A minibinder against a Fido domain protein

The surface covered by the binder was a largely helical face of a Fido domain-containing protein from Candidatus Paceibacterota. It had a nonpolar middle, basic side chains around the rim and short stretches of strand along one side. The binder was a helical miniprotein of 70 residues. Every structure and binding effect described here was computed, not measured.

Target sequence: MSGLIFLSLEEIIVIHEKMVGVGGGSTGICDITLLHAAIERPKASFAKRALYPTIWLQAAALMQSLVKNHPFIDGNKRTAFFGSMRFLSRNGWLLTATNAAVVTFVLEVETKNLEVTEIAAWLKKNCKLTKNNHPSSPI

Starting binder sequence: DPDEFTDESRDLAWYAFLDYFEKLRDQNGVDDPFGKRDAENFGQAQRVYVDIIETGSVAALRALLARIAA

This is the structural model for those sequences.
């Protein structure tokens, strides 16, 4: 078993609501099908082989899909970043990038059309394993 | 046991982090989504969150919750 904890639709919607709160733009979903597709992409497989076999590729697939699918009216980039941050956090990895690096990177995902592998590399470089390593049993 | 840092504490810390980020945005304003001021709000909230998770400190989590409530 991979043991990874994936985010639910409900958790992504909660994150989105927080990201468009004070001064953050309009709430609402433009396309629920595109939202669901983004959330499910990290789990995608073909012929029983995972298309995104590492946590880094899985987090990157989530981020890229939320940015590019644009499933919300506003806050897609913020939701993509915080969603991937939450996914990594639930699986024992903490983002440690500087404020400026985060802002630059999230904008670049869209403006430079970054590949999943490029996003995964950035995430891996900018995360560290949680020192308080009690296994949250992957359930 | 209210003094043990559990999986529920980790989840609460995450949502406290989101609430604290929102509170900082309300207090300091935002100039633009992912603008300079918003990045500062994020960094401030994130450092508190990372500290709570790395230390496993129930006391730090309670302090954050109290700060949000004020």
């Amino acid at each position: 078993m991979s043991g990874l904890i994936f985010l639910s639709l409900e958790e992504i919607i909660v994150i989105h609501e927080k990201m468009v709160g004070v001064g953050g733009g309009s709430t609402g979903i433009c396309d629920i099908t595109l939202l669901h597709a983004a959330i499910e992409r990290p789990k995608a497989s073909f012929a029983k082989r995972a298309l995104y076999p590492t946590i880094w590729l899985q987090a990157a697939a989530l981020m890229q899909s939320l940015v590019k699918n644009h499933p919300f009216i506003d806050g897609n980039k913020r939701t993509a970043f915080f969603g991937s941050m939450r996914f990594l956090s639930r699986n024992g990895w903490l983002l440690t990038a500087t404020n400026a690096a985060v802002v630059t990177f999230v904008l670049e995902v869209e403006t430079k059309n970054l590949e999943v592998t490029e996003i995964a590399a950035w995430l891996k470089k900018n995360c560290k394993l949680t020192k308080n390593n009690h296994p949250s049993s992957p359930i | 046991d209210p003094d043990e840092f559990t999986d529920e504490s980790r989840d609460l810390a995450w949502y406290a982090f989101l609430d604290y980020f929102e509170k900082l945005r309300d207090q300091n304003g935002v100039d633009d989504p992912f603008g300079k001021r918003d990045a500062e709000n994020f960094g401030q909230a994130q450092r508190v969150y990372v500290d709570i998770i790395e230390t496993g400190s129930v006391a730090a989590l309670r302090a954050l919750l109290a700060r949000i409530a004020a």

In the starting model, W14, F17, L18 and F21 of the binder's first helix lay over the target's F82 and its neighbours, among them M19 and M85. The binder's D11 paired with the target's R86, and its D19 and E22 with K18. A loop brought F34 against the target's K77, R78, V103 and V106. From the second helix, F42 joined the nonpolar middle, while Y49, V50, I53 and E54 gathered around the target's L94. Each variant was made from the working design, the best sequence up to that point, and compared with it. All substitutions were in the binder.

For the F21->A variant, the predicted strength of binding shrank. The phenylalanine had rested against the target's M19 and F82, and alanine kept no lasting contact with either. The binder's F42 also came away from the target's V102, and P33 from R78. A new salt bridge between the binder's D38 and R78 evidently did not make up for the missing nonpolar surface.

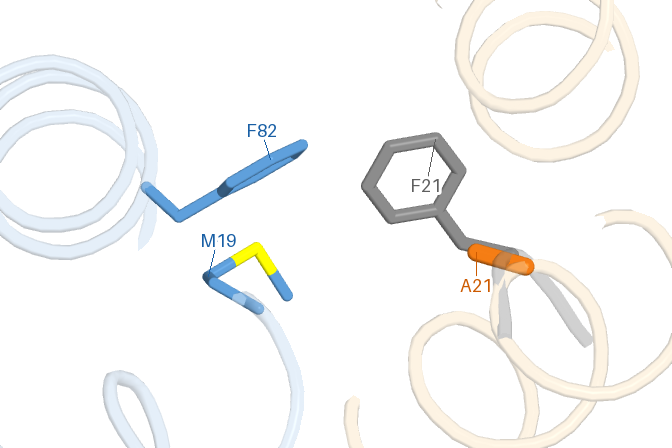
F21->A beside the target's M19 and F82, with the old side chain in gray, the new one in orange and target residues in blue. Each close-up shows one of several predicted models, with close polar atoms joined by dashes; the text follows the consensus of the predictions, so the two can differ.

Modelled affinity following D38->Q turned out higher. The aspartate, in the second helix, had made no persistent contact with the target. Glutamine is a carbon longer and, unlike a carboxylate, can donate a hydrogen bond, and it formed one to the backbone of the target's V22. That bond probably contributed, though the surroundings shifted too. The binder's F21 and R25 moved from the target's M19 to V22, R25 was no longer near the like charge of R78, and F34 reached L107. This variant became the working design.

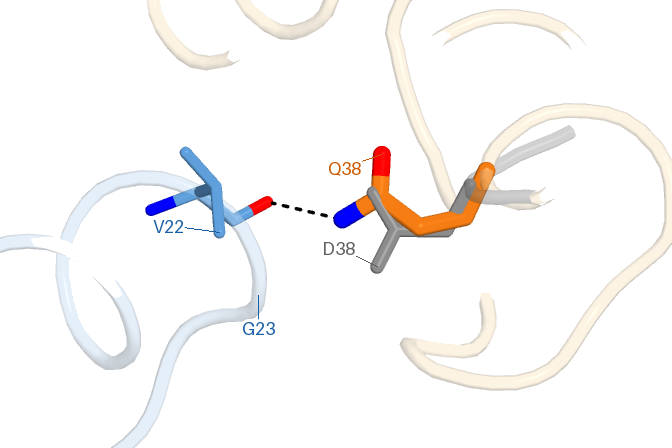
D38->Q with the target's V22 and G23.

R10->E together with E54->Q yielded a binder predicted to grip the target less firmly than the working design. In the first helix, position 10 exchanged a contact with the target's H134 for a salt bridge with R86. In the second, glutamine stayed against L94 and bonded to the backbone of K131, but gave up the glutamate's salt bridge with K128. The binder's Y15 also lost its hydrogen bond to the target's E11. The K128 pairing may have been worth more than the new one, but the two substitutions were not tested apart.

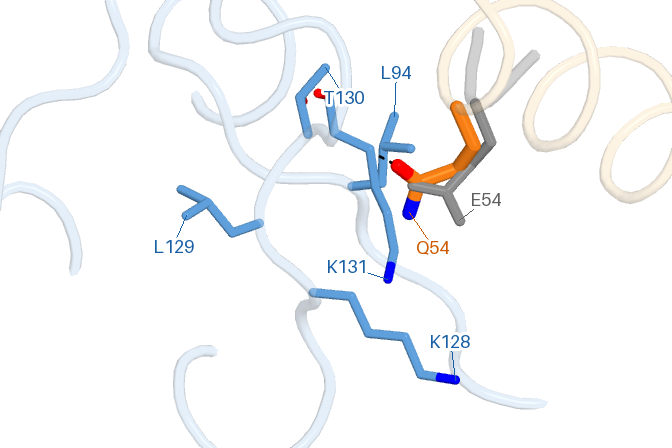
E54->Q with the target's L94, K128 and K131.

With E22->T, the computed strength of binding fell. This first-helix glutamate had paired with the target's K18 and lain along G21 and V22. Threonine only grazed K18 and V22, and the binder's P33 and F34 slipped off R78. A short, branched side chain seemed unable to span the distance to the target here, and it is also less at home in a helix.

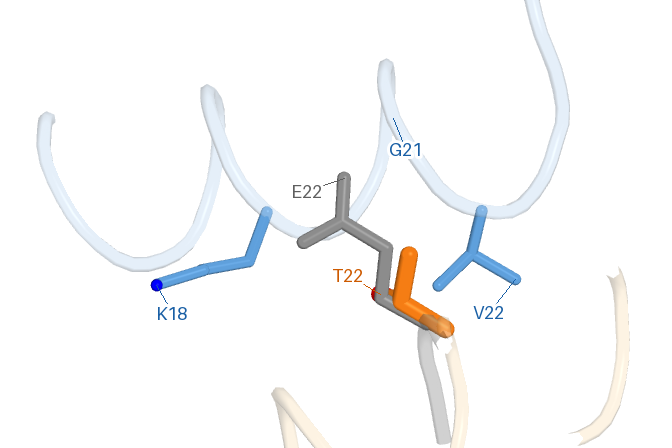
E22->T with the target's K18, G21 and V22.

Predicted affinity after F17->E was far lower. The ring had sat on the target's F82 and M85, in the nonpolar middle of the site. With glutamate the complex could not be modelled reliably, so there were no new contacts to interpret. The likely trouble was that an aromatic surface had been replaced by a charge, which is costly to strip of water and bury against phenylalanine and methionine.

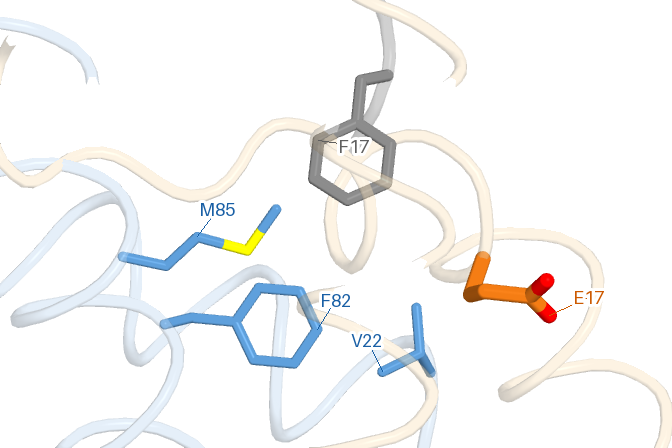
F17->E, overlaid on the pose of the earlier design, with the target's V22, F82 and M85.

Y49->V gave a binder expected to hold the target much less firmly. In the working design this second-helix tyrosine leaned on the target's L94, and in the starting model it had also hydrogen-bonded to S89. The valine variant found no trustworthy binding position. Valine is nonpolar too, so hydrophobicity alone apparently did not suffice. It lacks the ring's reach and hydroxyl and suits a helix poorly, any of which could have mattered.

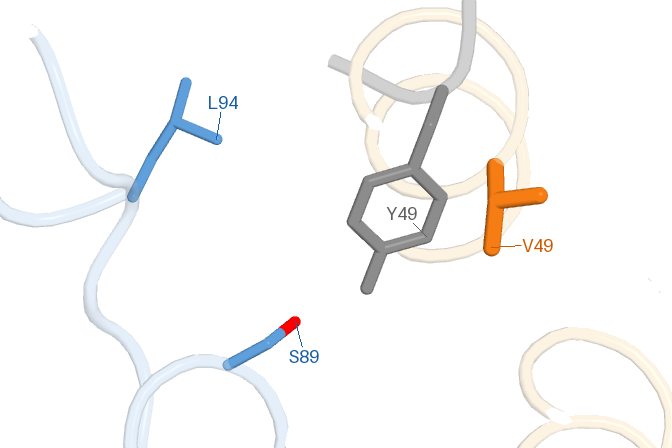
Y49->V with the target's S89 and L94.

For Q38->H, the modelled strength of binding dropped. The hydrogen bond to the backbone of the target's V22 disappeared, and histidine merely brushed V22 and R78. Histidine can donate a hydrogen bond, but its rigid ring presumably could not place a donor where the flexible glutamine had. A new bond from the binder's R10 to the backbone of the target's H134 did not compensate.

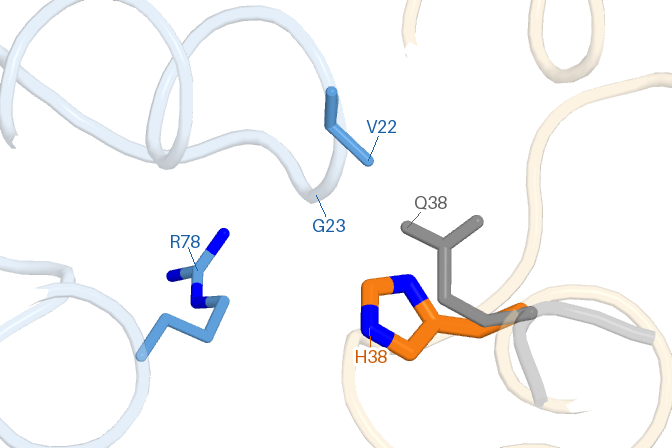
Q38->H with the target's V22, G23 and R78.

Following F34->V and Q46->M, computed affinity came out lower. The loop phenylalanine had spread across the target's K77, R78, V103, V106 and L107, and valine held on to none of them. In the second helix, methionine lay against M85 and L95 but could not reproduce the glutamine's hydrogen bond to the L95 backbone. The binder's Q38 lost its bond to V22 as well, and P33 left R78. Emptying the patch beneath F34 was the more conspicuous change, although the pair did not isolate its cost.

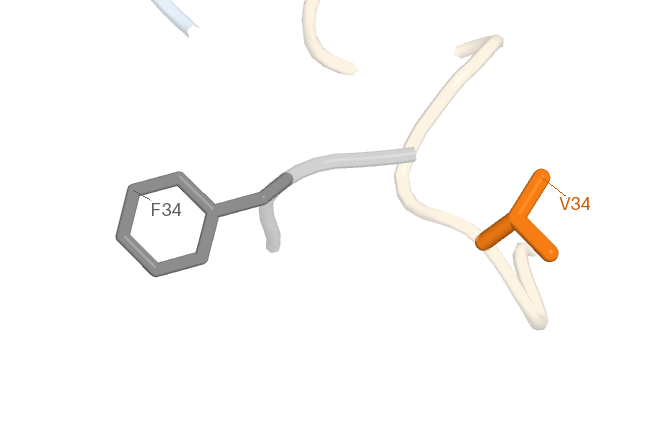
F34->V, with the old binder overlaid on the new pose and no target residue near enough to be drawn.

F21->Y produced a binder with a weaker predicted grip. Tyrosine kept the phenylalanine's contacts with the target's V22 and F82 and added M19. Farther away, the backbone of the binder's I53 bonded to the target's N132, while E54 came off L94. These contacts did not clearly explain the decline. One possibility was that the added hydroxyl sat uncomfortably among nonpolar neighbours.

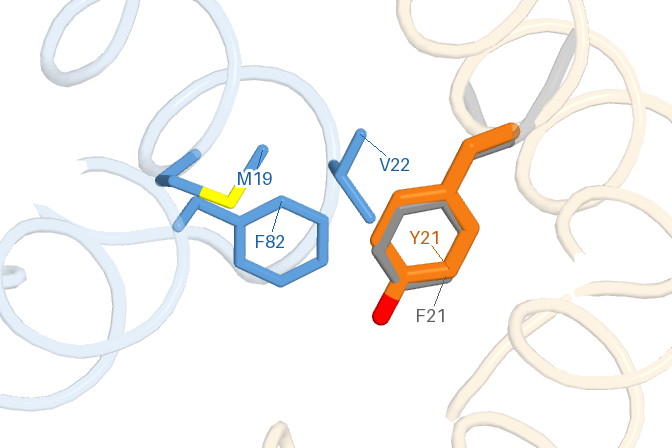
F21->Y with the target's M19, V22 and F82.

With F21->H and R25->Y combined, the predicted strength of binding fell sharply. Histidine still touched the target's V22 and F82, though with a smaller and more polar ring. One helical turn along, tyrosine stayed against V22 but lost the arginine's hydrogen bond to its backbone, and the binder's Q38 let go of that backbone too. New contacts appeared with the target's I15, N132 and N133. Either substitution, or both, could have been responsible for the loss.

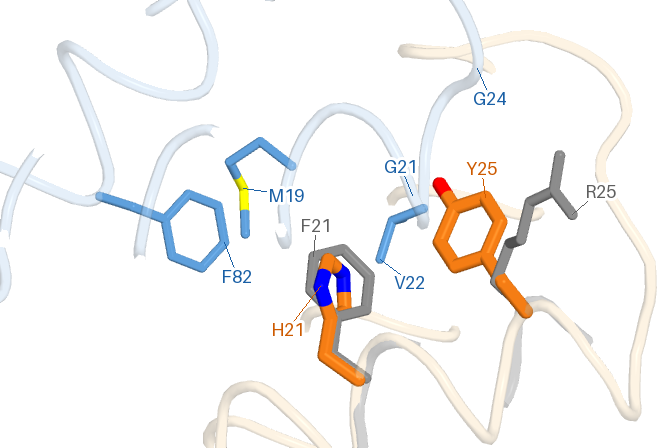
F21->H and R25->Y with the target's M19, G21, V22 and F82.

Modelled affinity with R25->M alone turned out far lower. Methionine preserved the nonpolar contact with the target's V22 but had no donor for its backbone. Again the binder's Q38 lost its own bond there, while F21 moved from V22 to M19 and F34 left R78. This suggested that the arginine's guanidinium group did more than form its own bond, and helped hold the neighbouring side chains in register around V22.

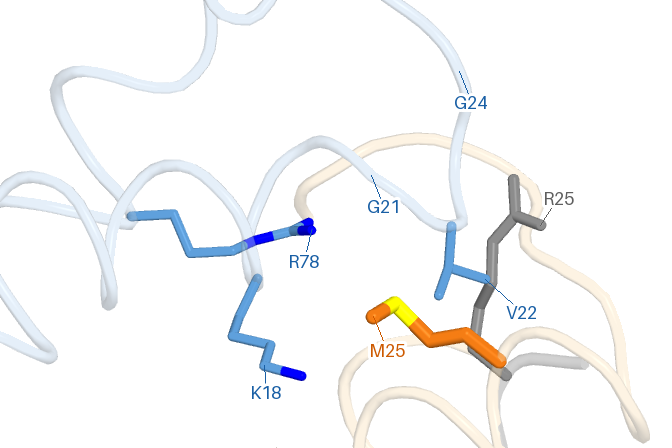
R25->M with the target's G21, V22 and R78.

D11->G left a binder predicted to grip far less firmly. The aspartate had formed a salt bridge with the target's R86, which glycine scarcely approached. Farther along the same helix, the binder's E22 lost its pairing with K18. The binder's W14 gained contact with F82, and R10 with the N132 backbone, to no avail. Glycine both removed a complementary charge and probably loosened the helix, and this variant could not separate the two effects.

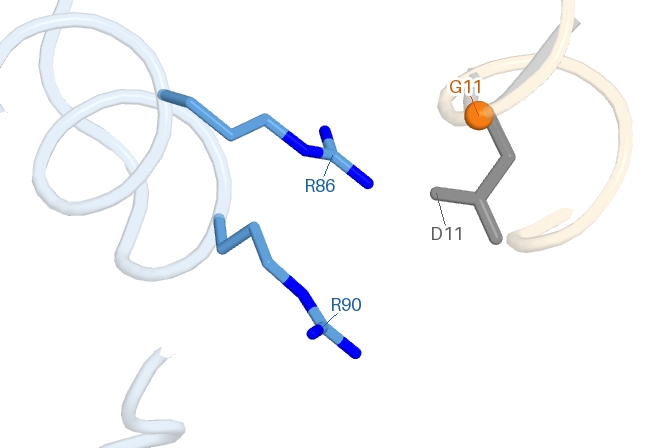
D11->G with the target's R86 and R90.

In the P33->L variant, the computed strength of binding declined. The loop proline had touched the target's G23 and R78, and leucine retained only R78. New contacts of the binder's W14 with I15 and F42 with F81 did not offset the change. Proline restricts the backbone, so it may have helped to shape the loop that presented F34.

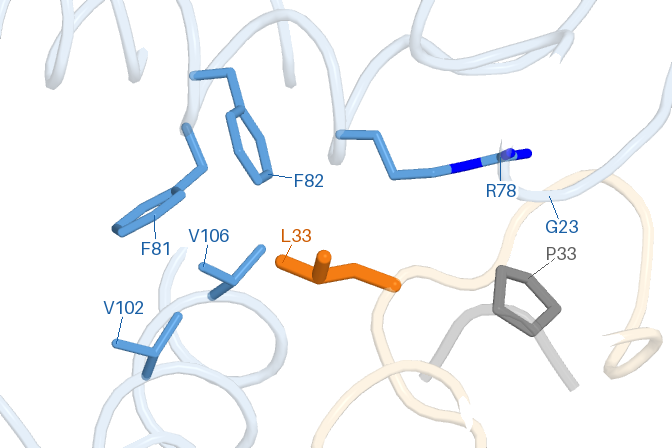
P33->L with the target's G23, R78, F81 and F82.

Predicted affinity following E22->R came out higher. The charge reversal sacrificed the salt bridge with the target's K18, but arginine still lay along G21 and V22 and added a hydrogen bond to the G21 backbone. The binder's W14 gained F82 and L18 gained M19. P33 and F34 left R78, as they had with threonine, so that change could not explain the opposite outcomes. Taken together, the variants suggested that position 22 needed length, and that a backbone hydrogen bond could serve better than the ion pair. The working design now carried both D38->Q and E22->R.

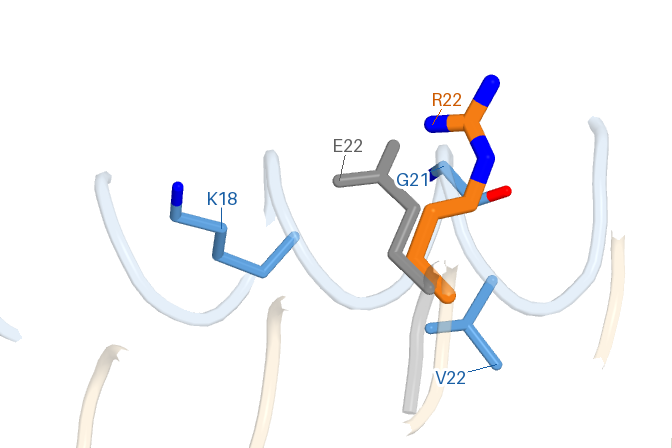
E22->R with the target's K18, G21 and V22.

R25->M paired with F42->H yielded a binder with a much weaker modelled grip. This time methionine made no sustained contact with the target, and the binder's R22 lost its bond to G21 and came close to the like charge of R78. F42 had nestled among the target's F82, M85, L95 and V102. Histidine kept only F82 of these, while hydrogen-bonding to N99. A polar ring seemed a poor match for that pocket, but R25->M had already been very costly on the previous working design, so the histidine's share was uncertain.

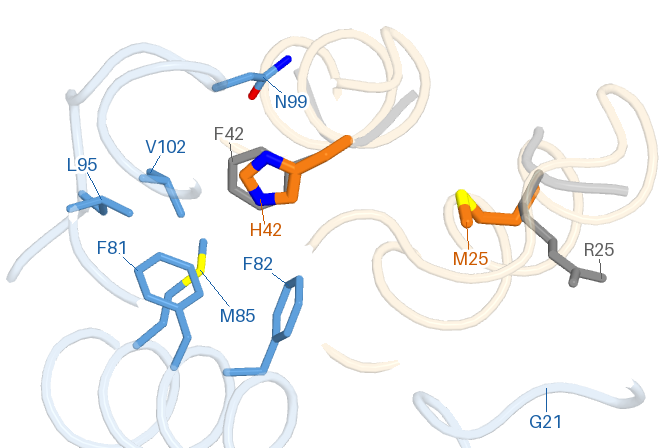
F42->H and R25->M with the target's G21, F82, M85, L95, N99 and V102.

For D7->Y with R47->L, the expected strength of binding diminished. The aspartate, early in the first helix, had no regular partner, whereas tyrosine reached the target's S137 and P138 and bonded to the S137 backbone. In the second helix, the arginine had only skimmed N99, and leucine made no lasting contact. The contacts did not account for the result. The new ones were at the very end of the target chain, which may be too mobile to offer much.

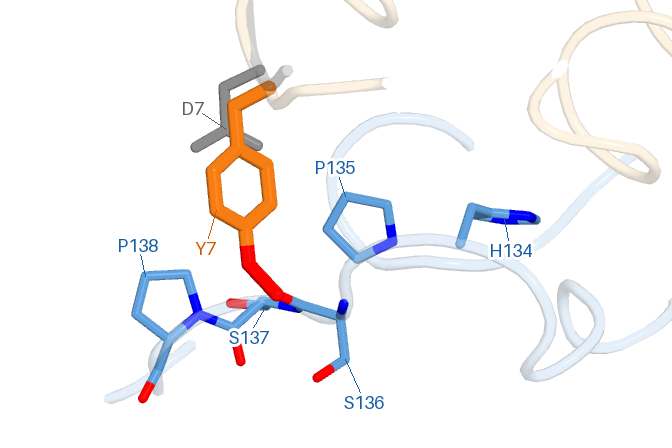
D7->Y with the target's H134 to P138.

After Q46->N and L65->R, predicted affinity turned out higher. The glutamine had touched the target's M85 and bonded to the L95 backbone, while the shorter asparagine hardly reached either. Position 65, in the third helix, had no stable contact with the target as leucine or arginine. The binder's L18 also lost M19. The contacts offered no explanation for the gain, and neither substitution could be credited alone. Both were carried forward.

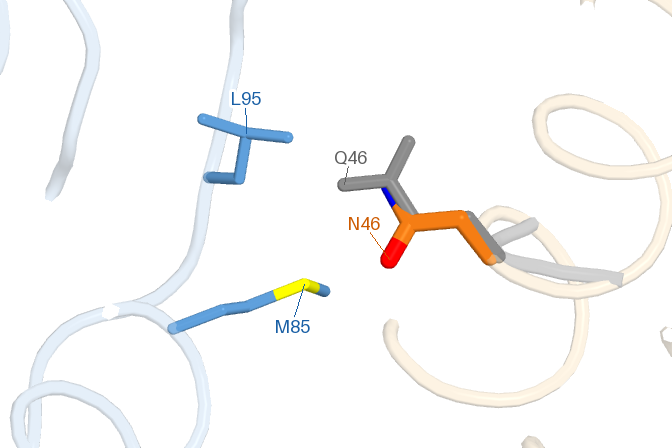
Q46->N with the target's M85 and L95.

That variant was the best of the run. It differed from the start by E22->R, D38->Q, Q46->N and L65->R, and was predicted to bind far better, with a confidently modelled interface.

Final binder sequence: DPDEFTDESRDLAWYAFLDYFRKLRDQNGVDDPFGKRQAENFGQANRVYVDIIETGSVAALRALRARIAA

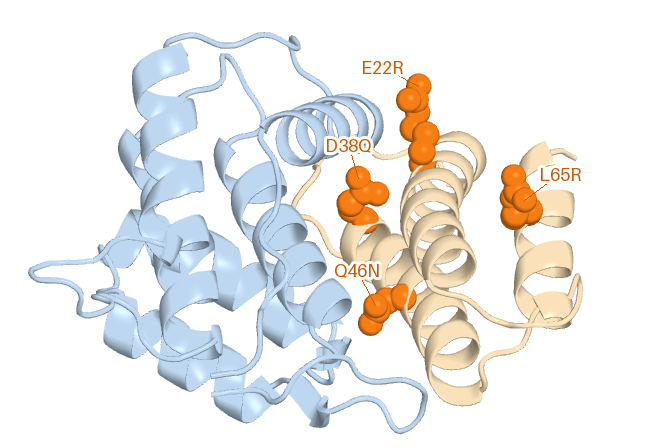
The whole final complex, with the target in pale blue, the binder in pale orange and the side chains that differ from the start as orange spheres.

The predictions favored a binder that covered the target's F82 and M85 with large nonpolar side chains. F17 and F21 had the most direct support, with plain phenylalanine preferred to alanine or tyrosine at position 21, and W14, L18 and F42 completed the cluster. They also favored tyrosine at position 49, near the target's S89 and L94, and proline at 33. F34 beside V103 and L107 looked worth keeping, though it, like F42, was only changed in a pair.

Around that core, the predictions favored long, flexible hydrogen-bond donors directed at the backbone of the target's G21 and V22, namely arginine at binder positions 22 and 25 and glutamine at 38. They favored aspartate at 11 opposite R86 and, less certainly, glutamate at 54 opposite K128. They weighed against putting charge in the nonpolar middle, shrinking the aromatic anchors, placing glycine at position 11 or removing the donors around V22. Extra contacts with the target's C-terminal tail did not make up for such losses.